Sequence changes in a nanobody designed against a GRAM domain protein

The target is a GRAM domain-containing protein from Bacillales, and the sequence used here may be a single domain of it. The site consists mainly of beta strands, with adjoining loops and a few helical residues, and it mixes aromatic side chains with charged ones.

Target sequence: MTWLAAQPYYKVQREVSGLEQKTVVHDRTMYLYPDKIATERRQFPIGDVFDMSYRKMGGEGGMLYFHTKQGVYSYMVKDDPRNFIGAFKELVAGK

Starting nanobody (VHH) sequence: EVQLVESGGGLVQPGGSLTLSCAASGFTISGDTMAWYRQAPGKKRELVAGISIEGRTSYMDSVKGRFTISRDNAKNSVYLQMNSLRAEDTAVYYCATVVSGILGGSPVPFPLWGQGTLVTVSS

Predicted starting complex, target first:
Amino acid sequence: MTWLAAQPYYKVQREVSGLEQKTVVHDRTMYLYPDKIATERRQFPIGDVFDMSYRKMGGEGGMLYFHTKQGVYSYMVKDDPRNFIGAFKELVAGK
Amino acid sequence: EVQLVESGGGLVQPGGSLTLSCAASGFTISGDTMAWYRQAPGKKRELVAGISIEGRTSYMDSVKGRFTISRDNAKNSVYLQMNSLRAEDTAVYYCATVVSGILGGSPVPFPLWGQGTLVTVSS
């Protein structure tokens, strides 16, 4: 298993137990491979992703977007994903 | 008042050509990835063409060589030149991007879609 780049992201999940509702933050990592991008719930073949972009949120990280054949997927990130996006763009430029 | 407005759709014979336009208002497209998607009746929406801020383009296999996406940042617009049209190209075509907004004091980035423009290819 050899990944080219890794990007931490997180998920916010509401958990309901009886009448209580709690917000839980789950830290995750996505990985760029030569043939795919792997996230917790989804793998994207490289050929399905034509671009990535990032929108900074007001002082608390931002949103990383995958522009794909099926639409736009978003991931909340704490760290600027410029290195991950750069690795992706280098990979697709070499194909 | 942030919106994308598609135009240029219509009825055309197989083998014909159309140019679709997408005008953005309320925001500037220069820093955004822009794309055209289409949706035929009873089918899932699919990417037709995309263009990055650097000008790199991507096309679905069935339209390569026939369709050309371009952007004109000075006119705040994106275009799709469609040549050699086939019946299978019949669909509503949508322009799309991602924009940021403020909702309840929090930034909320959403994909933004236009209302669509109908392209019908029929003999």

Residues are numbered sequentially along each chain, not by an antibody convention. All structures, and the effects of all changes, are inferred from computation rather than measured.

In the starting complex, the binder's Thr33, Ala35, Leu47 and Ser58 gather around target Phe50. Binder Asp32, Glu54 and Arg56 form salt bridges with target Arg55, Lys89 and Asp51, respectively, while the third complementarity-determining region (CDR3) covers target Met57, Met63, Tyr65 and Val72. Each mutant is made from the best design so far, the incumbent, and is compared with it.

S58E, in CDR2, is predicted to improve binding. The glutamate rests against target Phe50 as the serine does, and elsewhere binder Pro107 gains contact with target Gly58. A longer side chain may cover the aromatic ring better, but no salt bridge appears to suggest a role for the charge. This mutant becomes the incumbent.

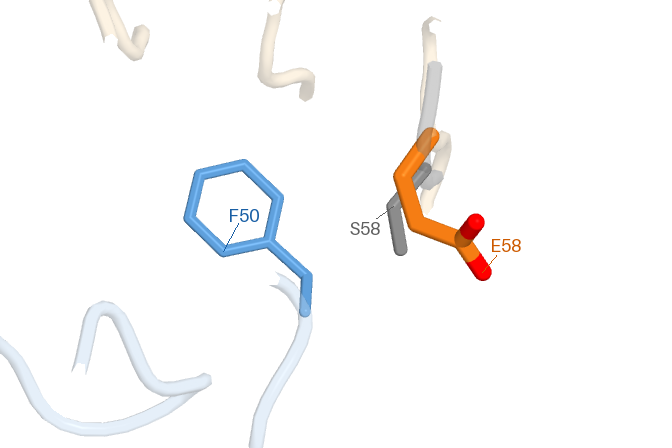
S58E beside target Phe50, with the old side chain in gray, the new one in orange and the target in blue. In every panel, a dashed line is a polar contact in that particular model; the text goes by what most predictions agree on, which may be fewer bonds.

P107I, in CDR3, is computed to be favorable and is carried forward. Both residues make a main-chain hydrogen bond with the backbone of target Gly58, although only proline also packs against that residue. The contacts therefore do not explain the gain; possibly the loop settles more easily without the constraint of the proline ring.

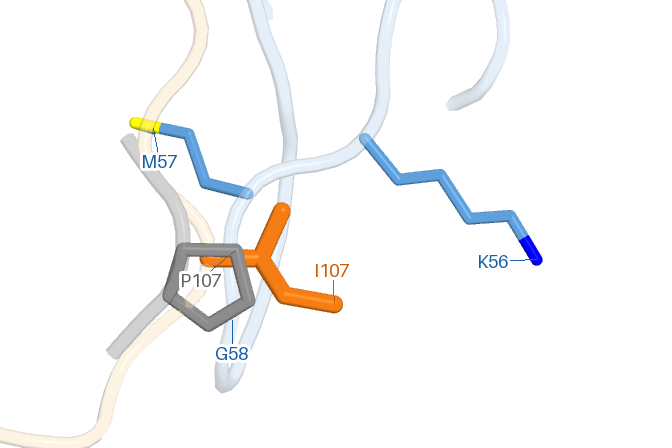
P107I near target Lys56, Met57 and Gly58.

The CDR3 mutant V98D is expected to be a far weaker binder. Valine lies against target Arg55 and Tyr65, and its backbone hydrogen-bonds to Arg55. With aspartate, the nanobody cannot be placed reliably on the target. A nearby arginine might seem to invite an acid, but the cost of stripping water from a carboxylate probably outweighs the attraction.

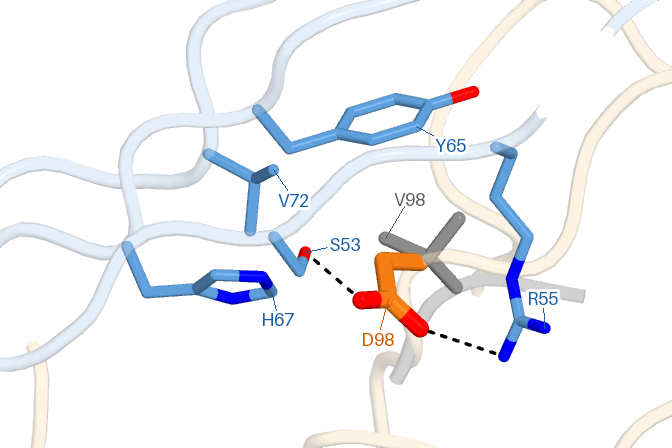
V98D among target Arg55, Tyr65, His67 and Val72.

P109M is predicted to impair binding severely. This CDR3 proline nestles among target Arg55, Met57, Met63 and Tyr65, with a hydrogen bond from its backbone to Tyr65. The mutant yields no dependable complex. Methionine is also nonpolar, so the site seems to need the compact shape or rigidity of proline as well.

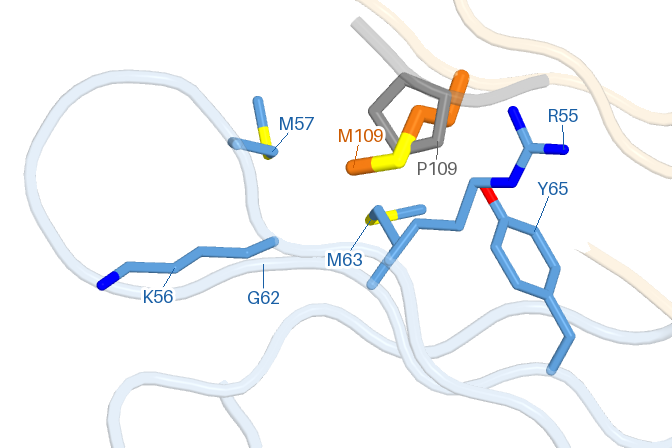
P109M among target Arg55, Met57, Met63 and Tyr65.

V99W, also in CDR3, is computed to be highly unfavorable. Valine only grazes target Arg55, yet with tryptophan the binding arrangement becomes uncertain. So slight a contact cannot account for this, and the large indole may instead disturb the conformation of the loop.

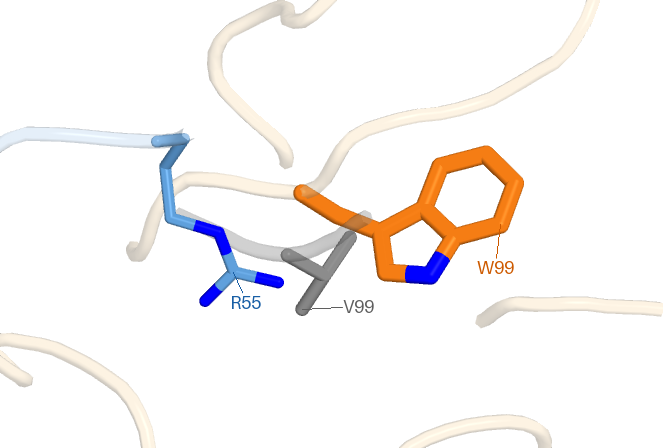
V99W beside target Arg55.

With V98A, the nanobody is expected to be a much weaker binder. No convincing complex is obtained. Alanine adds neither charge nor bulk, which suggests that the two methyl groups it lacks are needed to fill the space against target Arg55 and Tyr65.

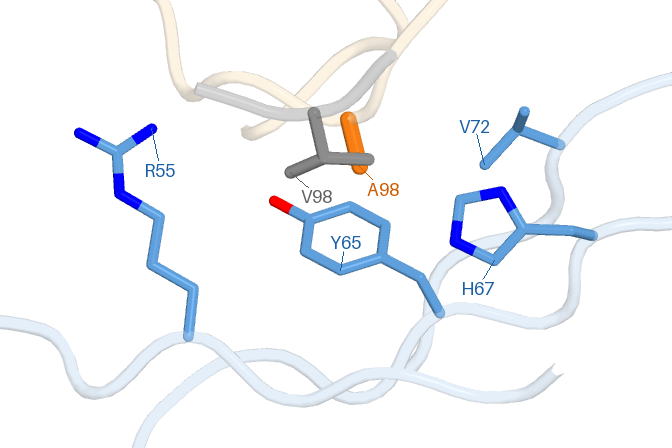
V98A with target Arg55, Tyr65, His67 and Val72.

The double change E58K+S106R is predicted to improve binding. In CDR2, Lys58 keeps the contact with target Phe50 and adds a hydrogen bond to the backbone of target Gly47, as suits a hydrocarbon chain tipped with an amino group. In CDR3, Ser106 brushes target Gly58, and Arg106 brushes both Gly58 and Gly59. The new hydrogen bond is a plausible contributor, but the two changes are not tested apart. Both enter the incumbent.

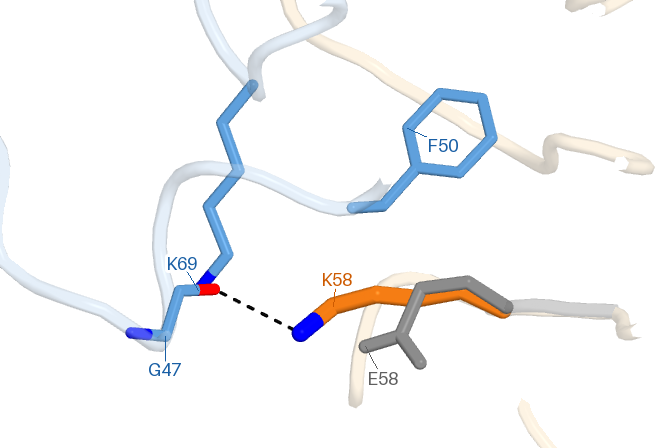
E58K near target Gly47, Phe50 and Lys69.

V98Y+I107N is computed to be strongly unfavorable. In the incumbent, Val98 sits against target Arg55 and Tyr65 and Ile107 bonds through its backbone to target Gly58, whereas the mutant has no well-defined placement. Tyrosine may be too large for the space that valine occupies, although the asparagine could also contribute.

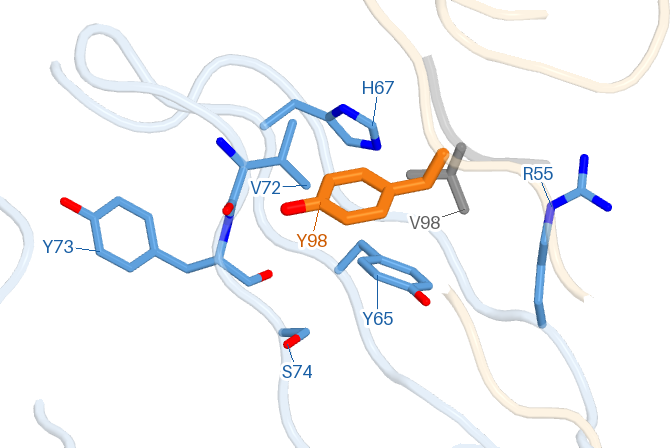
V98Y, with the mutant laid onto the earlier design's pose, near target Arg55, Tyr65, His67 and Val72.

V99P is predicted to impair binding greatly. Like valine, proline makes only glancing contact with target Arg55. Elsewhere, however, binder Asp32 loses its hydrogen bonds to target Ser53 and His67, and binder Ser100 loses its bond to Arg55, while binder Glu54 gains packing against target Lys89. Position 99 thus appears to help hold other binder residues in place.

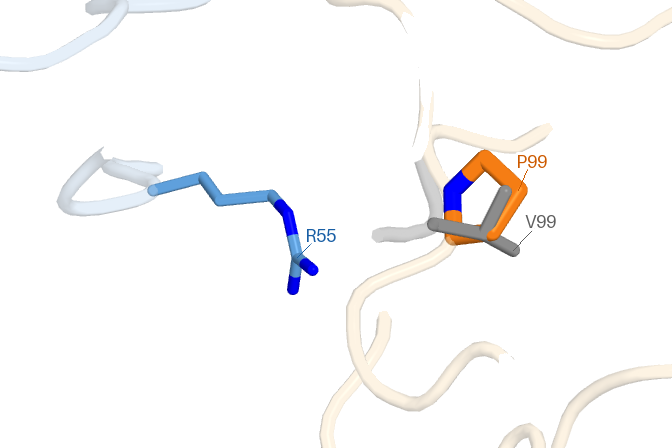
V99P beside target Arg55.

A far weaker binder is expected from P109D. The mutant cannot be positioned with confidence, so its contacts are unknown. It probably suffers both from losing the proline ring and from bringing a charge to the largely nonpolar patch of target Met57, Met63 and Tyr65.

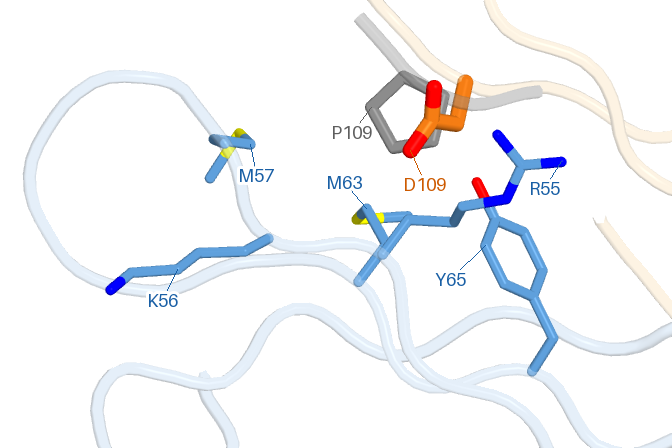
P109D with target Arg55, Met57, Met63 and Tyr65.

S100A, in CDR3, is computed to be very unfavorable. Serine hydrogen-bonds to target Arg55, whereas alanine scarcely reaches it. Because the two residues differ only by a hydroxyl group, the lost bond is the likely cause.

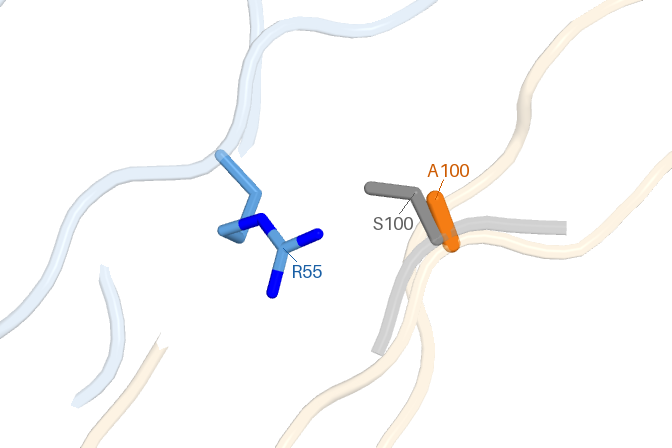
S100A beside target Arg55.

V98I is predicted to leave binding about the same. Isoleucine preserves the backbone hydrogen bond to target Arg55 and the packing against Arg55 and Tyr65, and it also reaches target His67. Meanwhile, binder Asp32 loses its bond to His67, and binder Trp113 loses contact with target Gly71. A slightly larger beta-branched side chain seems to fit, with gains and losses offsetting each other. The incumbent keeps valine.

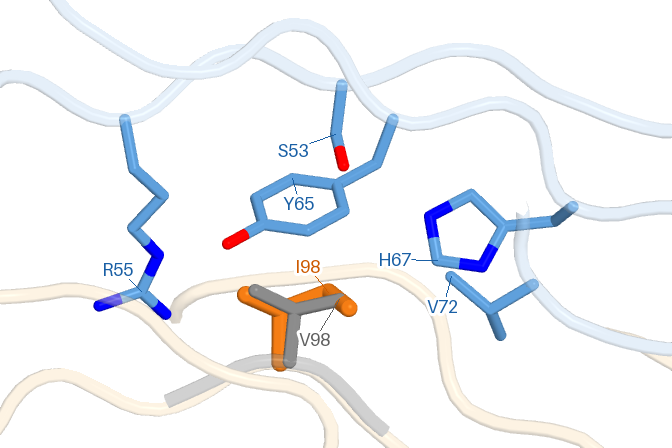
V98I among target Ser53, Arg55, Tyr65 and His67.

The mutant A35D+I107L is expected to be a weaker binder. In CDR1, Ala35 touches target Phe50, whereas Asp35 instead packs against and hydrogen-bonds to target His67. Leu107 retains the main-chain bond to target Gly58. In the binder's framework, Tyr37 gains a hydrogen bond to the backbone of target Gly71, and Leu47 gains contact with target Thr68. Added contacts evidently need not help. Burying an acid near Phe50 may be costly, but its effect cannot be separated from that of the leucine.

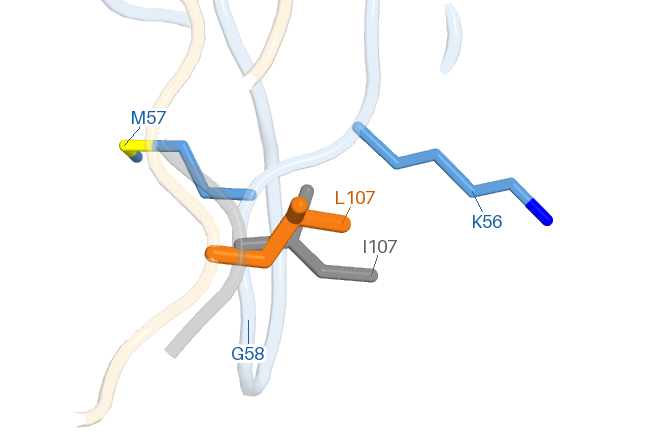
I107L near target Lys56, Met57 and Gly58.

R106L is computed to be roughly neutral. Leucine packs against target Gly58, where arginine only skims Gly58 and Gly59. The positive charge therefore seems dispensable beside this loop, and closer nonpolar contact brings no clear benefit. Arginine stays in the incumbent.

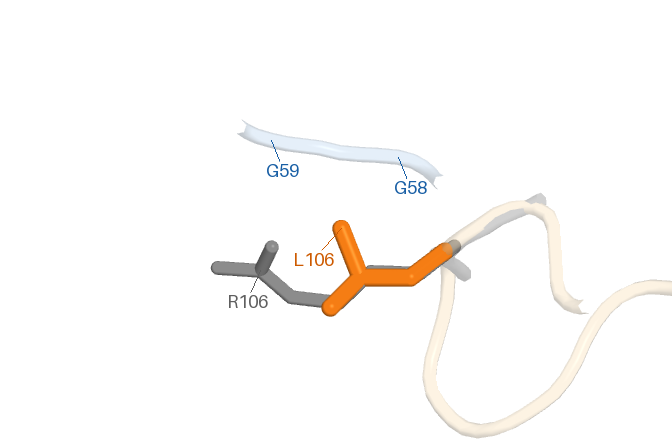
R106L beside target Gly58 and Gly59.

T33V+P111N is predicted to impair binding sharply. In CDR1, valine keeps threonine's packing against target Phe50, Asp51 and His67 but lacks the hydroxyl to bond with Asp51. In CDR3, Pro111 contacts target Tyr65 and Val72, and asparagine retains only Val72. The backbone hydrogen bonds from binder Pro109 and Phe110 to Tyr65 also disappear, as does the bond from binder Asp32 to His67. Either change, or both, could be responsible.

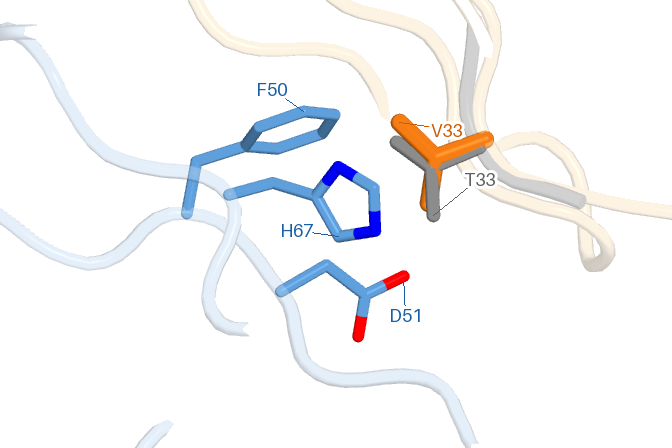
T33V with target Phe50, Asp51 and His67.

The CDR2 pair G50L+I53R is computed to be highly unfavorable. Binder Gly50 lies just within reach of target Phe50, and binder Ile53 has no consistent contact with the target. The mutant gives no trustworthy complex. Leucine may occupy room that the phenylalanine ring needs, though an effect of the arginine cannot be excluded.

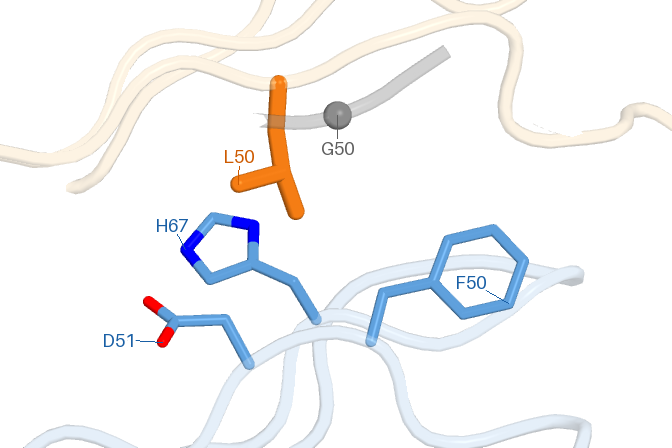
G50L near target Phe50, Asp51 and His67.

P109Y is expected to give a much weaker binder. Proline's close fit against target Arg55, Met57, Met63 and Tyr65 gives way to an uncertain arrangement. An aromatic ring thus fares as poorly as the flexible and acidic replacements, which strengthens the inference that proline's own geometry matters.

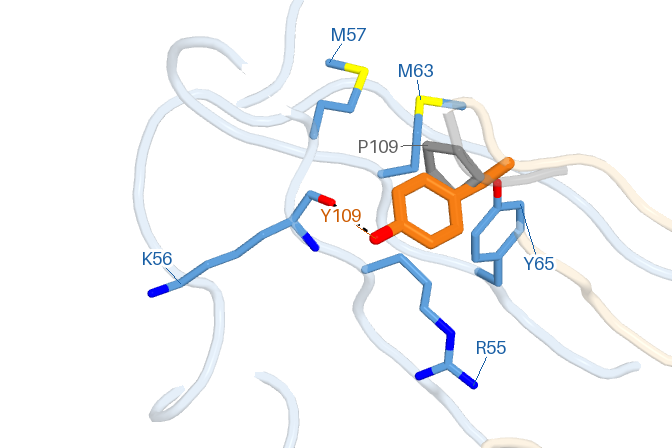
P109Y among target Arg55, Met57, Met63 and Tyr65.

V99D is predicted to impair binding severely. Although valine lies at the edge of target Arg55, an acid here produces no reliable complex in which to look for a salt bridge. Together with the tryptophan and proline mutants, this points to a role for valine in supporting the shape of CDR3.

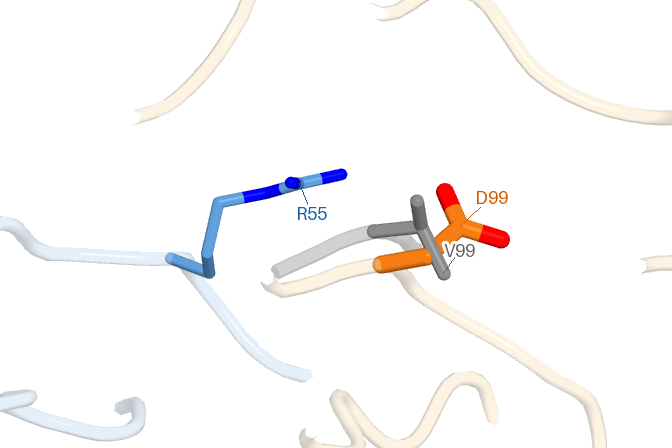
V99D beside target Arg55.

G31N, in CDR1, is computed to make little difference. Glycine's backbone hydrogen-bonds to target Arg55, while asparagine makes only marginal contact with it. This bond appears more expendable than the one from binder Ser100 to the same arginine. The incumbent is unchanged.

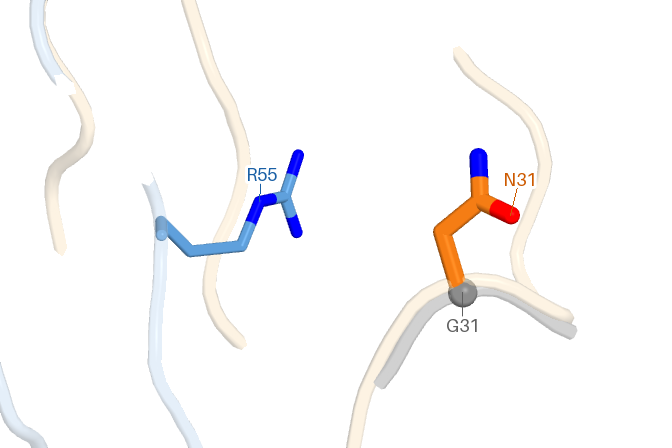
G31N beside target Arg55.

The best design of the series carries S58K+S106R+P107I relative to the start. It is expected to be a far stronger binder than the starting nanobody, and its interface is predicted with confidence.

Its sequence is: EVQLVESGGGLVQPGGSLTLSCAASGFTISGDTMAWYRQAPGKKRELVAGISIEGRTKYMDSVKGRFTISRDNAKNSVYLQMNSLRAEDTAVYYCATVVSGILGGRIVPFPLWGQGTLVTVSS

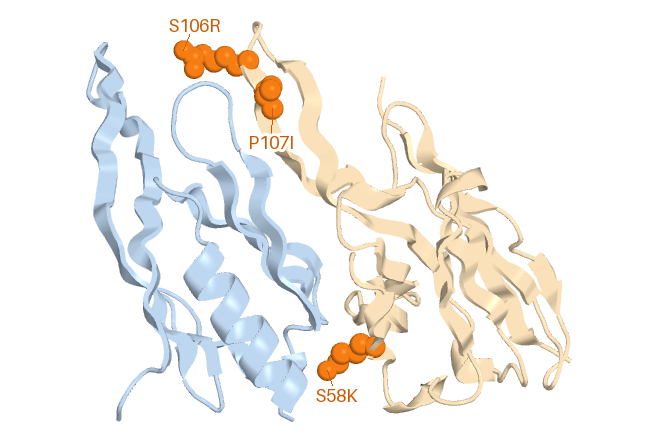
The whole final complex, with the target in pale blue, the binder in pale orange and the side chains that differ from the start as orange spheres.

Against this target, the predictions favor a CDR3 that fits closely over target Arg55, Tyr65 and the neighboring methionines. In the binder, this means valine or isoleucine at position 98, valine at 99, a hydrogen-bonding serine at 100 and proline at 109. Around target Phe50 and Asp51, they favor a long side chain at binder position 58, with lysine in the best design. They also favor keeping binder Thr33, Ala35 and Gly50 there, and Pro111 against target Tyr65, although the evidence for these comes only from paired changes. Binder Asp32, Tyr37, Leu47, Glu54 and Arg56 supply further modelled contacts but are not varied.

At the margins, isoleucine is preferred to proline at binder position 107, and positions 31 and 106 tolerate the alternatives tried. The changes to avoid, according to the predictions, are acids at 98, 99 or 109 despite the nearby target arginine, a side chain smaller than valine at 98, bulky aromatics at 99, 109 and probably 98, proline at 99, and loss of the hydroxyl at 100.